# Fitting a minibinder to a helical face of a fungal phosphonomutase-like protein

A helical surface that mixes greasy and charged side chains poses two problems at once. A binder has to cover the nonpolar groups closely enough to exclude water, while leaving the charges either solvated or paired. The site considered here, on a carboxyphosphonoenolpyruvate phosphonomutase-like protein from Sordariomycetes, set leucines, valines and alanines beside glutamates. All structures and binding effects below are model predictions, and none should be taken as an experimental finding.

Target sequence: MASTNQLAQTLKALHKPGSPLVLSNVWDVASLNAIVSLNSESSKPVKALATASFAIAATLGIKDEELSMVQNLELISKIAPLAEQAGLPLSVDIQDGYGDLITAVVTAVVEYGATGANIEDSIPSAGFDKGISGSLYTLEDQVERLKRALDAAKKAGAPDFVLNARCDAFRLLPTPGLTYEIRLAEAIRRGKAFLEAGATTVFYWGGAGQGLTSETVKTLVKELDGKVAVVMSGAPGSLTTAELAEMGVARISVGPGLYLAAMNAVKTVASQMFLGGGLA

Starting 70-residue minibinder: MSRQERRMRRVFQEFLREHHGRFSHFSPDEIEELFELFLFLFRLFLRKRRRHNHGDDDFDDFKDYLKEVF

In silico complex, binder last:
């Protein structure tokens, strides 16, 4: 069985600008088993797994911002050993890394078998309506926190732990003076600093809807030497996996996309059953 | 509250006293979340201990583990 750091090395090597890692975000043991079952002796389309805190929260009937640290860690503690047993690297969504507790949290997820994490720079208690200075950790504080996270992972046995450093400049709610140009400049400034701190990729998300525009993605790829991760939206007109790959991104995830598809399937089949049909 | 949780609350209060400078600025909500993390970490510690055949005094060994994690 591969070691935790061997799986971290595998995960890191999959981050290839222009040939991106495409991740399935799972939210429970059942969804993990479903995704893992796509691999066979002759075909291994699943290269890595991820969690998404939004989907985990949804299974508990709460919003992403209502998900507690321990609720998230409890789910991760069930997922990570199973991913490791399946020989698949796991990237966990640990939100902002929980403030000053980041070293304990990263140590814990590595010890359960996680080999990477998304860590965002937004402050949960501040909300998204206070601009860059009020809603995000300062760049200096976030860089220090990310370095502590990587050091904790190294000490816990994963020196090649994959940090997908999320920058939330595009998630901030509109406030006076927060123009697109200011968001983009800050995203680039933070992205370069996060990579210098040891992040494998910088992850950008534009919130709900179609996601970031192709122009924004191309600019970020150019400025960050392709070390960019994005989330694929299911909304009509959204960029496809092929389009994102052509733009040169290194990583694509789907956030809650698979969870929402699963719940829609439940709704569709149940609706058919109530109209006198079968389950198939 | 379980017997294990009550004993863990005593371990937690001792930890806070020994490290008062680190956590003195935590709000009551932050302290409660830290306690929930301690319970989670204790379960992780016990999982690792079974794999490594440690001695019988789990709480003293857990205190040492906490020094490495925090």
């Amino acid at each position: 069985m591969a070691s935790t750091n061997q799986l971290a090395q595998t995960l890191k090597a999959l981050h290839k600008p222009g040939s991106p890692l495409v991740l399935s975000n799972v939210w429970d043991v059942a969804s993990l088993n479903a995704i893992v079952s796509l691999n066979s002796e002759s075909s291994k389309p699943v290269k890595a797994l991820a969690t998404a805190s939004f989907a985990i929260a949804a299974t508990l009937g709460i919003k992403d911002e209502e998900l507690s640290m321990v609720q998230n860690l409890e789910l991760i503690s069930k997922i990570a050993p199973l991913a490791e047993q399946a020989g698949l690297p796991l990237s966990v969504d640990i939100q902002d890394g929980y403030g000053d507790l980041i070293t304990a949290v990263v140590t814990a997820v590595v010890e359960y078998g996680a080999t990477g994490a998304n860590i965002e720079d937004s402050i949960p208690s501040a909300g998204f309506d206070k601009g860059i200075s009020g809603s995000l950790y300062t760049l200096e504080d976030q860089v220090e926190r990310l370095k502590r996270a990587l050091d904790a992972a190294k000490k816990a046995g994963a020196p090649d732990f994959v940090l997908n450093a999320r920058c939330d400049a595009f998630r901030l709610l509109p406030t006076p003076g927060l123009t697109y140009e200011i968001r983009l400049a800050e995203a680039i400034r933070r992205g370069k600093a996060f990579l210098e701190a040891g992040a494998t990729t910088v992850f950008y998300w534009g919130g709900a809807g179609q996601g970031l525009t192709s122009e924004t993605v191309k600019t970020l790829v150019k400025e960050l030497d392709g070390k960019v991760a994005v989330v694929m939206s299911g909304a009509p007109g959204s960029l496809t996996t092929a389009e994102l790959a052509e733009m040169g991104v290194a990583r694509i995830s789907v956030g809650p996309g698979l969870y929402l598809a699963a719940m829609n399937a439940v709704k569709t089949v149940a609706s058919q059953m109530f109209l006198g049909g079968g389950l198939a | 509250m379980s017997r294990q949780e009550r004993r863990m609350r005593r371990v937690f209060q001792e930890f806070l006293r020994e490290h008062h400078g680190r956590f003195s600025h935590f709000s009551p909500d932050e302290i409660e979340e830290l306690f929930e993390l301690f319970l989670f970490l204790f379960r992780l510690f016990l999982r690792k201990r079974r794999r490594h055949n440690h001695g019988d005094d789990d709480f003293d060994d857990f205190k040492d583990y906490l020094k490495e994690v925090f």

The binder's second helix lay along the site, from target Met69 and Leu101 to target Glu111 and Tyr112, with further contacts from its third helix and C-terminus. Each variant was built on, and compared with, the best design so far, called the incumbent.

## F26Y, L34N, F40L and L44Q

Computed against the incumbent, this variant was strongly negative for binding. It had no reliable bound arrangement. Binder Leu34 had touched target Leu101, Phe40 had covered target Leu73, Glu74, Ser77 and Tyr112, and Leu44 had met target Ala108, Glu111 and Tyr112. Binder Phe26 had no steady partner. Replacing two interface leucines with polar amides plausibly cost hydrophobic burial, although no substitution was isolated.

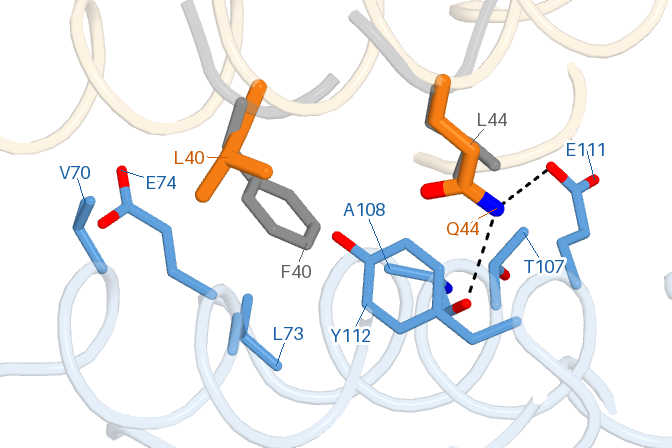
F40L and L44Q near target Leu73, Glu74, Ala108 and Tyr112, with old side chains gray, new ones orange and target residues blue. Dashes in these pictures mark polar contacts in a single prediction; the text goes by what most predictions agree on, which may be fewer bonds.

## Y65K

In the presence of Y65K, predicted binding appeared greatly diminished. Binder Tyr65 had hydrogen-bonded to target Glu111, and lysine formed a salt bridge with the same residue. That exchange does not explain so large a loss. The ring may have supported the binder's fold, and an exposed ion pair often gains little over solvation by water.

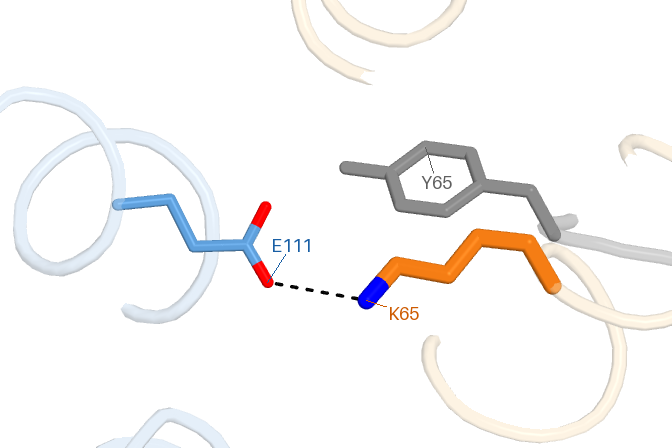
Y65K beside target Glu111.

## E33V, L37R, F40L and K48E

This mutant showed sharply diminished binding in the model. No dependable complex emerged. Binder Glu33 had hydrogen-bonded to the backbone of target Met69, which a valine side chain cannot do. L37R put a charge where leucine had met target Met69 and Leu101, F40L shrank a broad contact, and K48E reversed the charge paired with target Glu111. Any of these could have contributed.

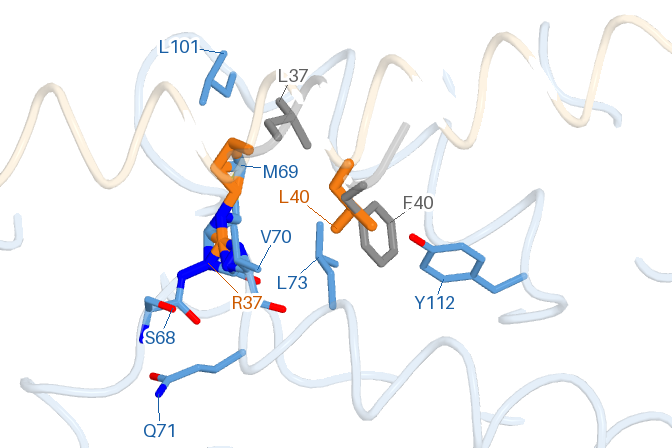
L37R and F40L near target Met69, Val70, Leu73 and Leu101.

## F70L

Carrying F70L, the binder was predicted to bind less readily. Its terminal Phe70 had rested against target Leu101 and Ala104, whereas leucine reached only Ala104. The larger ring was probably needed to span both.

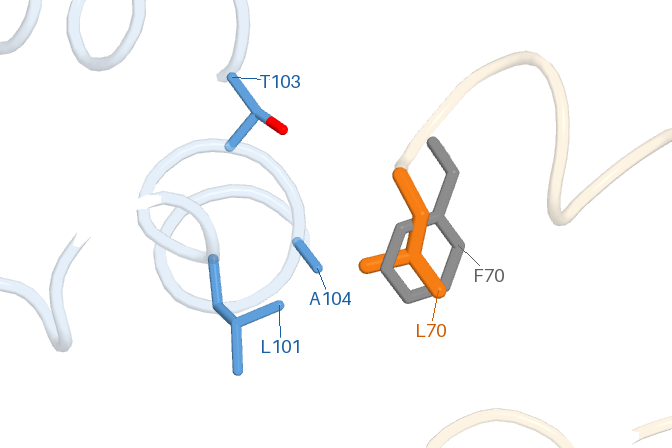
F70L near target Leu101, Thr103 and Ala104.

## L44F

Within the binder, L44F greatly decreased predicted affinity. Phenylalanine kept leucine's contacts with target Glu111 and Tyr112 but lost Ala108. Binder Leu41 picked up Ala108 and Glu33 gained target Val70, but binder Arg43 lost its salt bridge to target Glu74, Arg47 left target Tyr112, and Phe40 left target Ser77. The ring seemingly fitted this spot poorly and disturbed its neighbours.

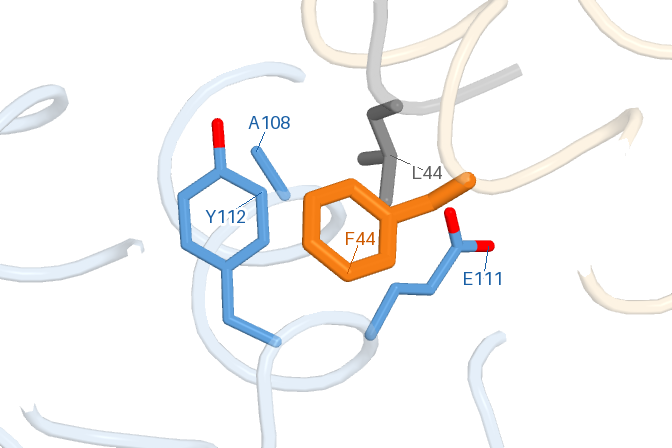
L44F beside target Ala108, Glu111 and Tyr112.

## F40M

The F40M variant was predicted to gain affinity, and it became the incumbent. Methionine retained target Leu73 and Glu74, gave up Ser77 and Tyr112, and added Val70. Binder Glu33 shifted its nonpolar contact from target Met69 to Val70 and gained a hydrogen bond to the Val70 backbone, while binder Leu41 reached target Ala108.

A flexible, unbranched side chain may have let the helix settle more comfortably. The improvement came even though binder Arg43 and Arg47 lost their contacts with target Glu74 and Tyr112, so those losses alone were unlikely to explain the L44F result.

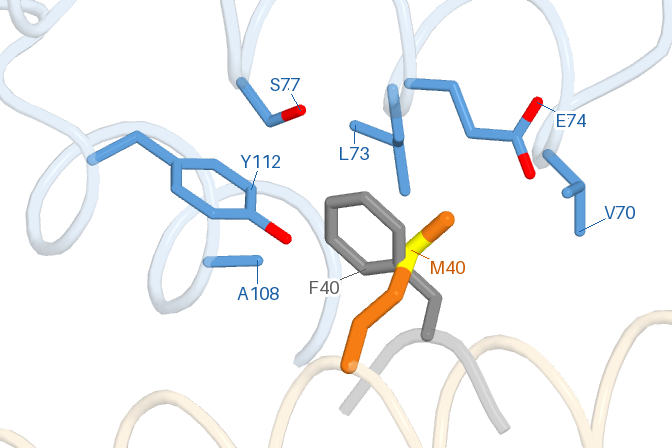
F40M among target Val70, Leu73, Glu74, Ser77 and Tyr112.

## F26L, E36W, L41I and L44W

Against the new incumbent, this set was computed to be heavily unfavourable for binding. The model could not place it with confidence. Binder Phe26 had only grazed target Leu101, Glu36 had lain against target Val70, and Leu41 and Leu44 had shared target Ala108. Tryptophan at binder position 44 was a reasonable suspect, given the result with phenylalanine, but the other substitutions could not be cleared.

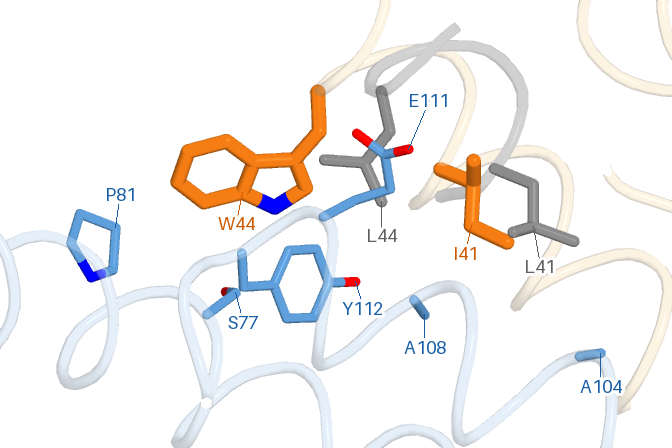
L44W and L41I near target Ala108, Glu111 and Tyr112.

## L44I

With L44I present, predicted binding appeared essentially unaffected, and the incumbent stayed. Isoleucine met target Ala108, Glu111 and Tyr112 just as leucine had, suggesting that aliphatic volume mattered more than the branch point. Binder Lys48 gained close contact with target Glu111, while Leu41 left target Ala108. Binder Tyr65 also lost its hydrogen bond to Glu111, which therefore looked dispensable.

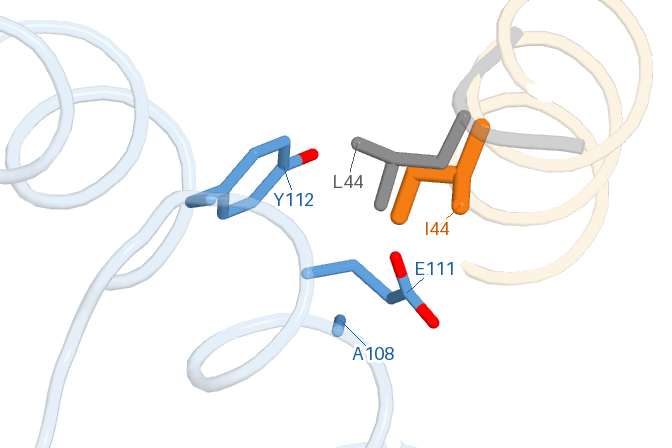
L44I beside target Ala108, Glu111 and Tyr112.

## E33Q, L37I, L44V and Y65L

In this mutant, modelled binding was much reduced. Binder Gln33 touched target Met69 and Leu101 but lacked the glutamate's hydrogen bonds to the Met69 and Val70 backbone. The smaller Val44 missed target Ala108, and Leu65 had no lasting partner. Binder Ile37 added target Ala104, and contacts around target Asp100 and Leu101 passed from binder Arg22 and Phe23 to His25 and Phe26. These gains apparently did not offset the losses, whose individual costs remained unknown.

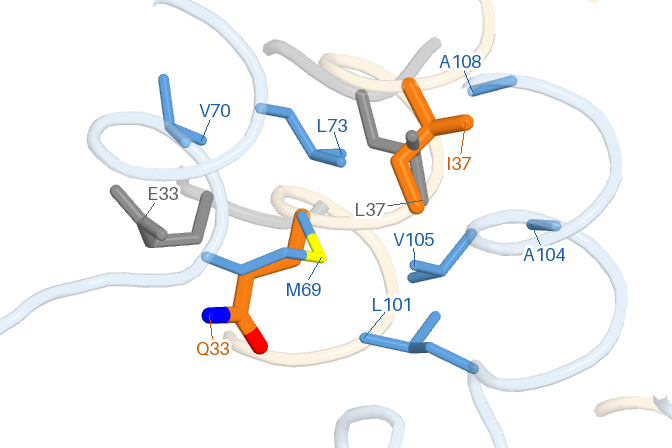
L37I and E33Q near target Met69, Val70, Leu101 and Ala104.

## R3E, S24G, P28E and L44I

With these substitutions, the binder was expected to bind about as before, and the incumbent was retained. Binder positions 3, 24 and 28 made no steady contact with the target in either form, and the interface changed just as it had with L44I alone. Even a charge reversal seemed tolerable away from the site.

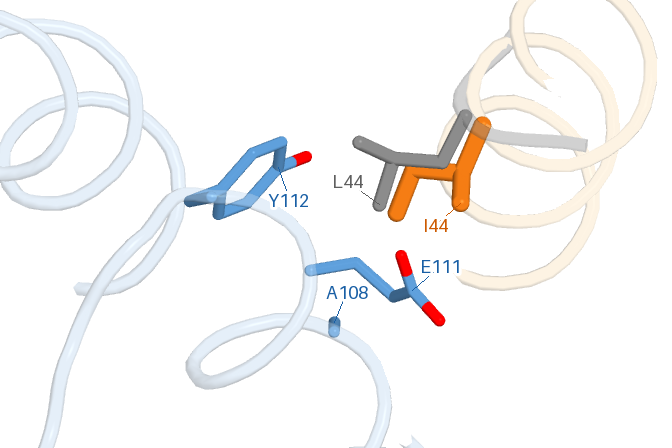
L44I with target Ala108, Glu111 and Tyr112.

## L34W

The L34W change decreased the binder's predicted affinity. Tryptophan kept target Leu101 and added Ala104, while binder Phe26 gained Leu101 and Glu33 bonded to target Ser68. However, Glu33 lost its hydrogen bonds to the backbone of target Met69 and Val70, and binder Arg22 lost its bond to the backbone of target Asp100. The bulky indole may have bought nonpolar contact at the expense of polar geometry.

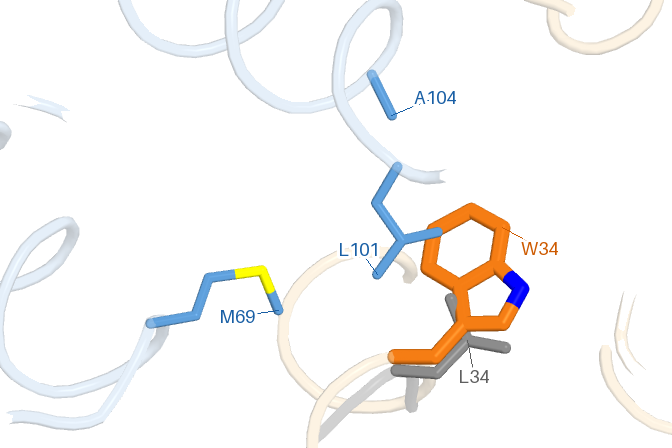
L34W near target Met69, Leu101 and Ala104.

## L37A

The L37A variant was predicted to lose much of its affinity. It yielded no credible binding mode. Binder Leu37 had bridged target Met69 and Leu101, and a lone methyl group presumably left that hydrophobic space unfilled. As a single substitution, this pointed directly to position 37 as an anchor.

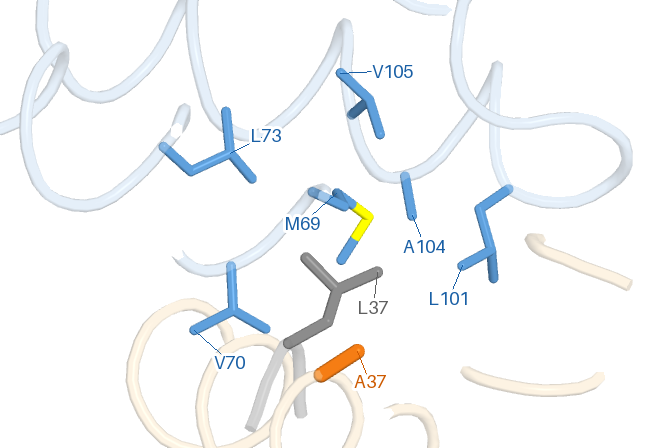
L37A facing target Met69, Leu73, Leu101, Ala104 and Val105.

## R22Q, E33K, K48E and V69K

Compared with the incumbent, this combination was computed to be severely negative for binding. The binder shifted on the target. Its Gln22 lost arginine's salt bridge and backbone hydrogen bond with target Asp100, Lys33 traded the bonds to target Met69 and Val70 for contact with Leu101, and Glu48 no longer paired with target Glu111. Binder Lys69 took over that pairing but abandoned valine's contacts with target Thr103, Ala104 and Thr107. Binder Met40 and Leu44 also left target Val70 and Ala108, respectively. The new salt bridge was evidently poor compensation for so much disruption.

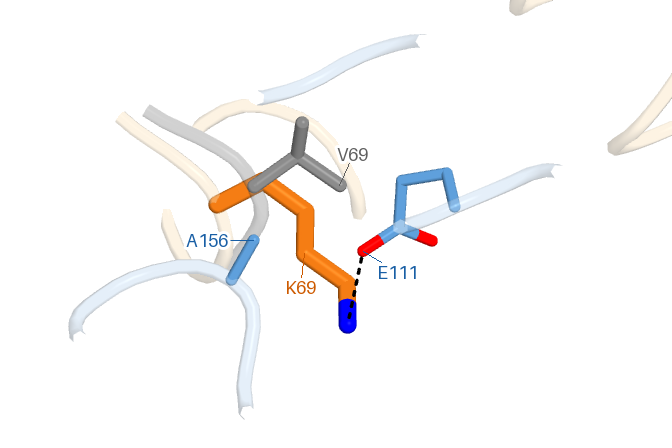
V69K with target Glu111 and Ala156, the old binder laid onto the new pose.

## F12H, L37F, L44I and V69I

In the presence of these substitutions, predicted binding appeared enhanced, and the variant replaced the incumbent. Binder Phe37 kept target Met69 and exchanged Leu101 for Leu73, Ala104 and Val105, while binder Phe26 covered Leu101. Binder Ile69 retained valine's contacts and added a backbone-to-backbone hydrogen bond with target Ala104. Binder Glu33 gained a hydrogen bond to target Ser68 and contact with Met69.

Binder position 12 stayed clear of the target. Ile44 kept leucine's partners, with binder Leu41 and Tyr65 again releasing target Ala108 and Glu111. Since L44I alone had been neutral, fuller packing at position 37 was an attractive explanation, but its effect was not separated from those of V69I and F12H.

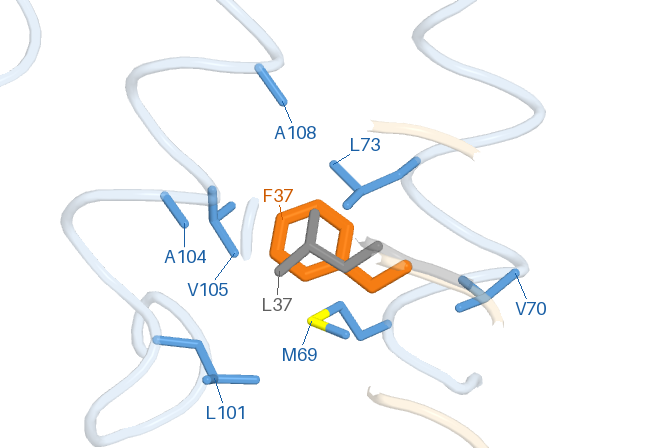
L37F among target Met69, Leu73, Leu101, Ala104 and Val105.

## The resulting design

The best design carried F12H, L37F, F40M, L44I and V69I. It was predicted to bind far better than the starting binder, with a confidently modelled interface.

Final sequence: MSRQERRMRRVHQEFLREHHGRFSHFSPDEIEELFEFFLMLFRIFLRKRRRHNHGDDDFDDFKDYLKEIF

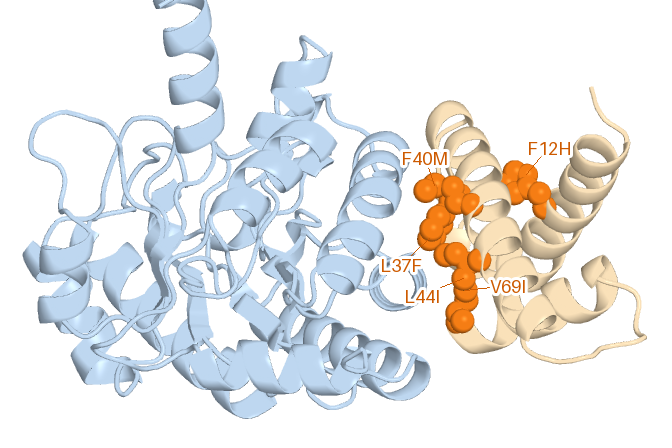
The whole final complex, with the target pale blue, the binder pale orange and side chains that differ from the start as orange spheres.

## What this target wants from a binder

The predictions favored a nonpolar stripe along the binder's second helix, sized position by position. Position 37 called for a large hydrophobe facing target Met69, Leu73, Ala104 and Val105. Position 40 suited methionine over target Val70 and Leu73, and position 44 suited leucine or isoleucine against target Ala108 and Tyr112. Around target Leu101 and Ala104, binder Leu34 and Phe70 outperformed their tested replacements, with valine or isoleucine alongside at binder position 69.

At the edges, the favored designs kept binder Glu33 against the backbone of target Met69 and Val70, and binder Lys48 opposite target Glu111, although neither was tested alone. The predictions argued against alanine at binder position 37, aromatic bulk at 44, tryptophan at 34, leucine at 70 and lysine in place of Tyr65. They also discouraged combinations that put polar or charged groups into the nonpolar stripe, even when a new salt bridge formed.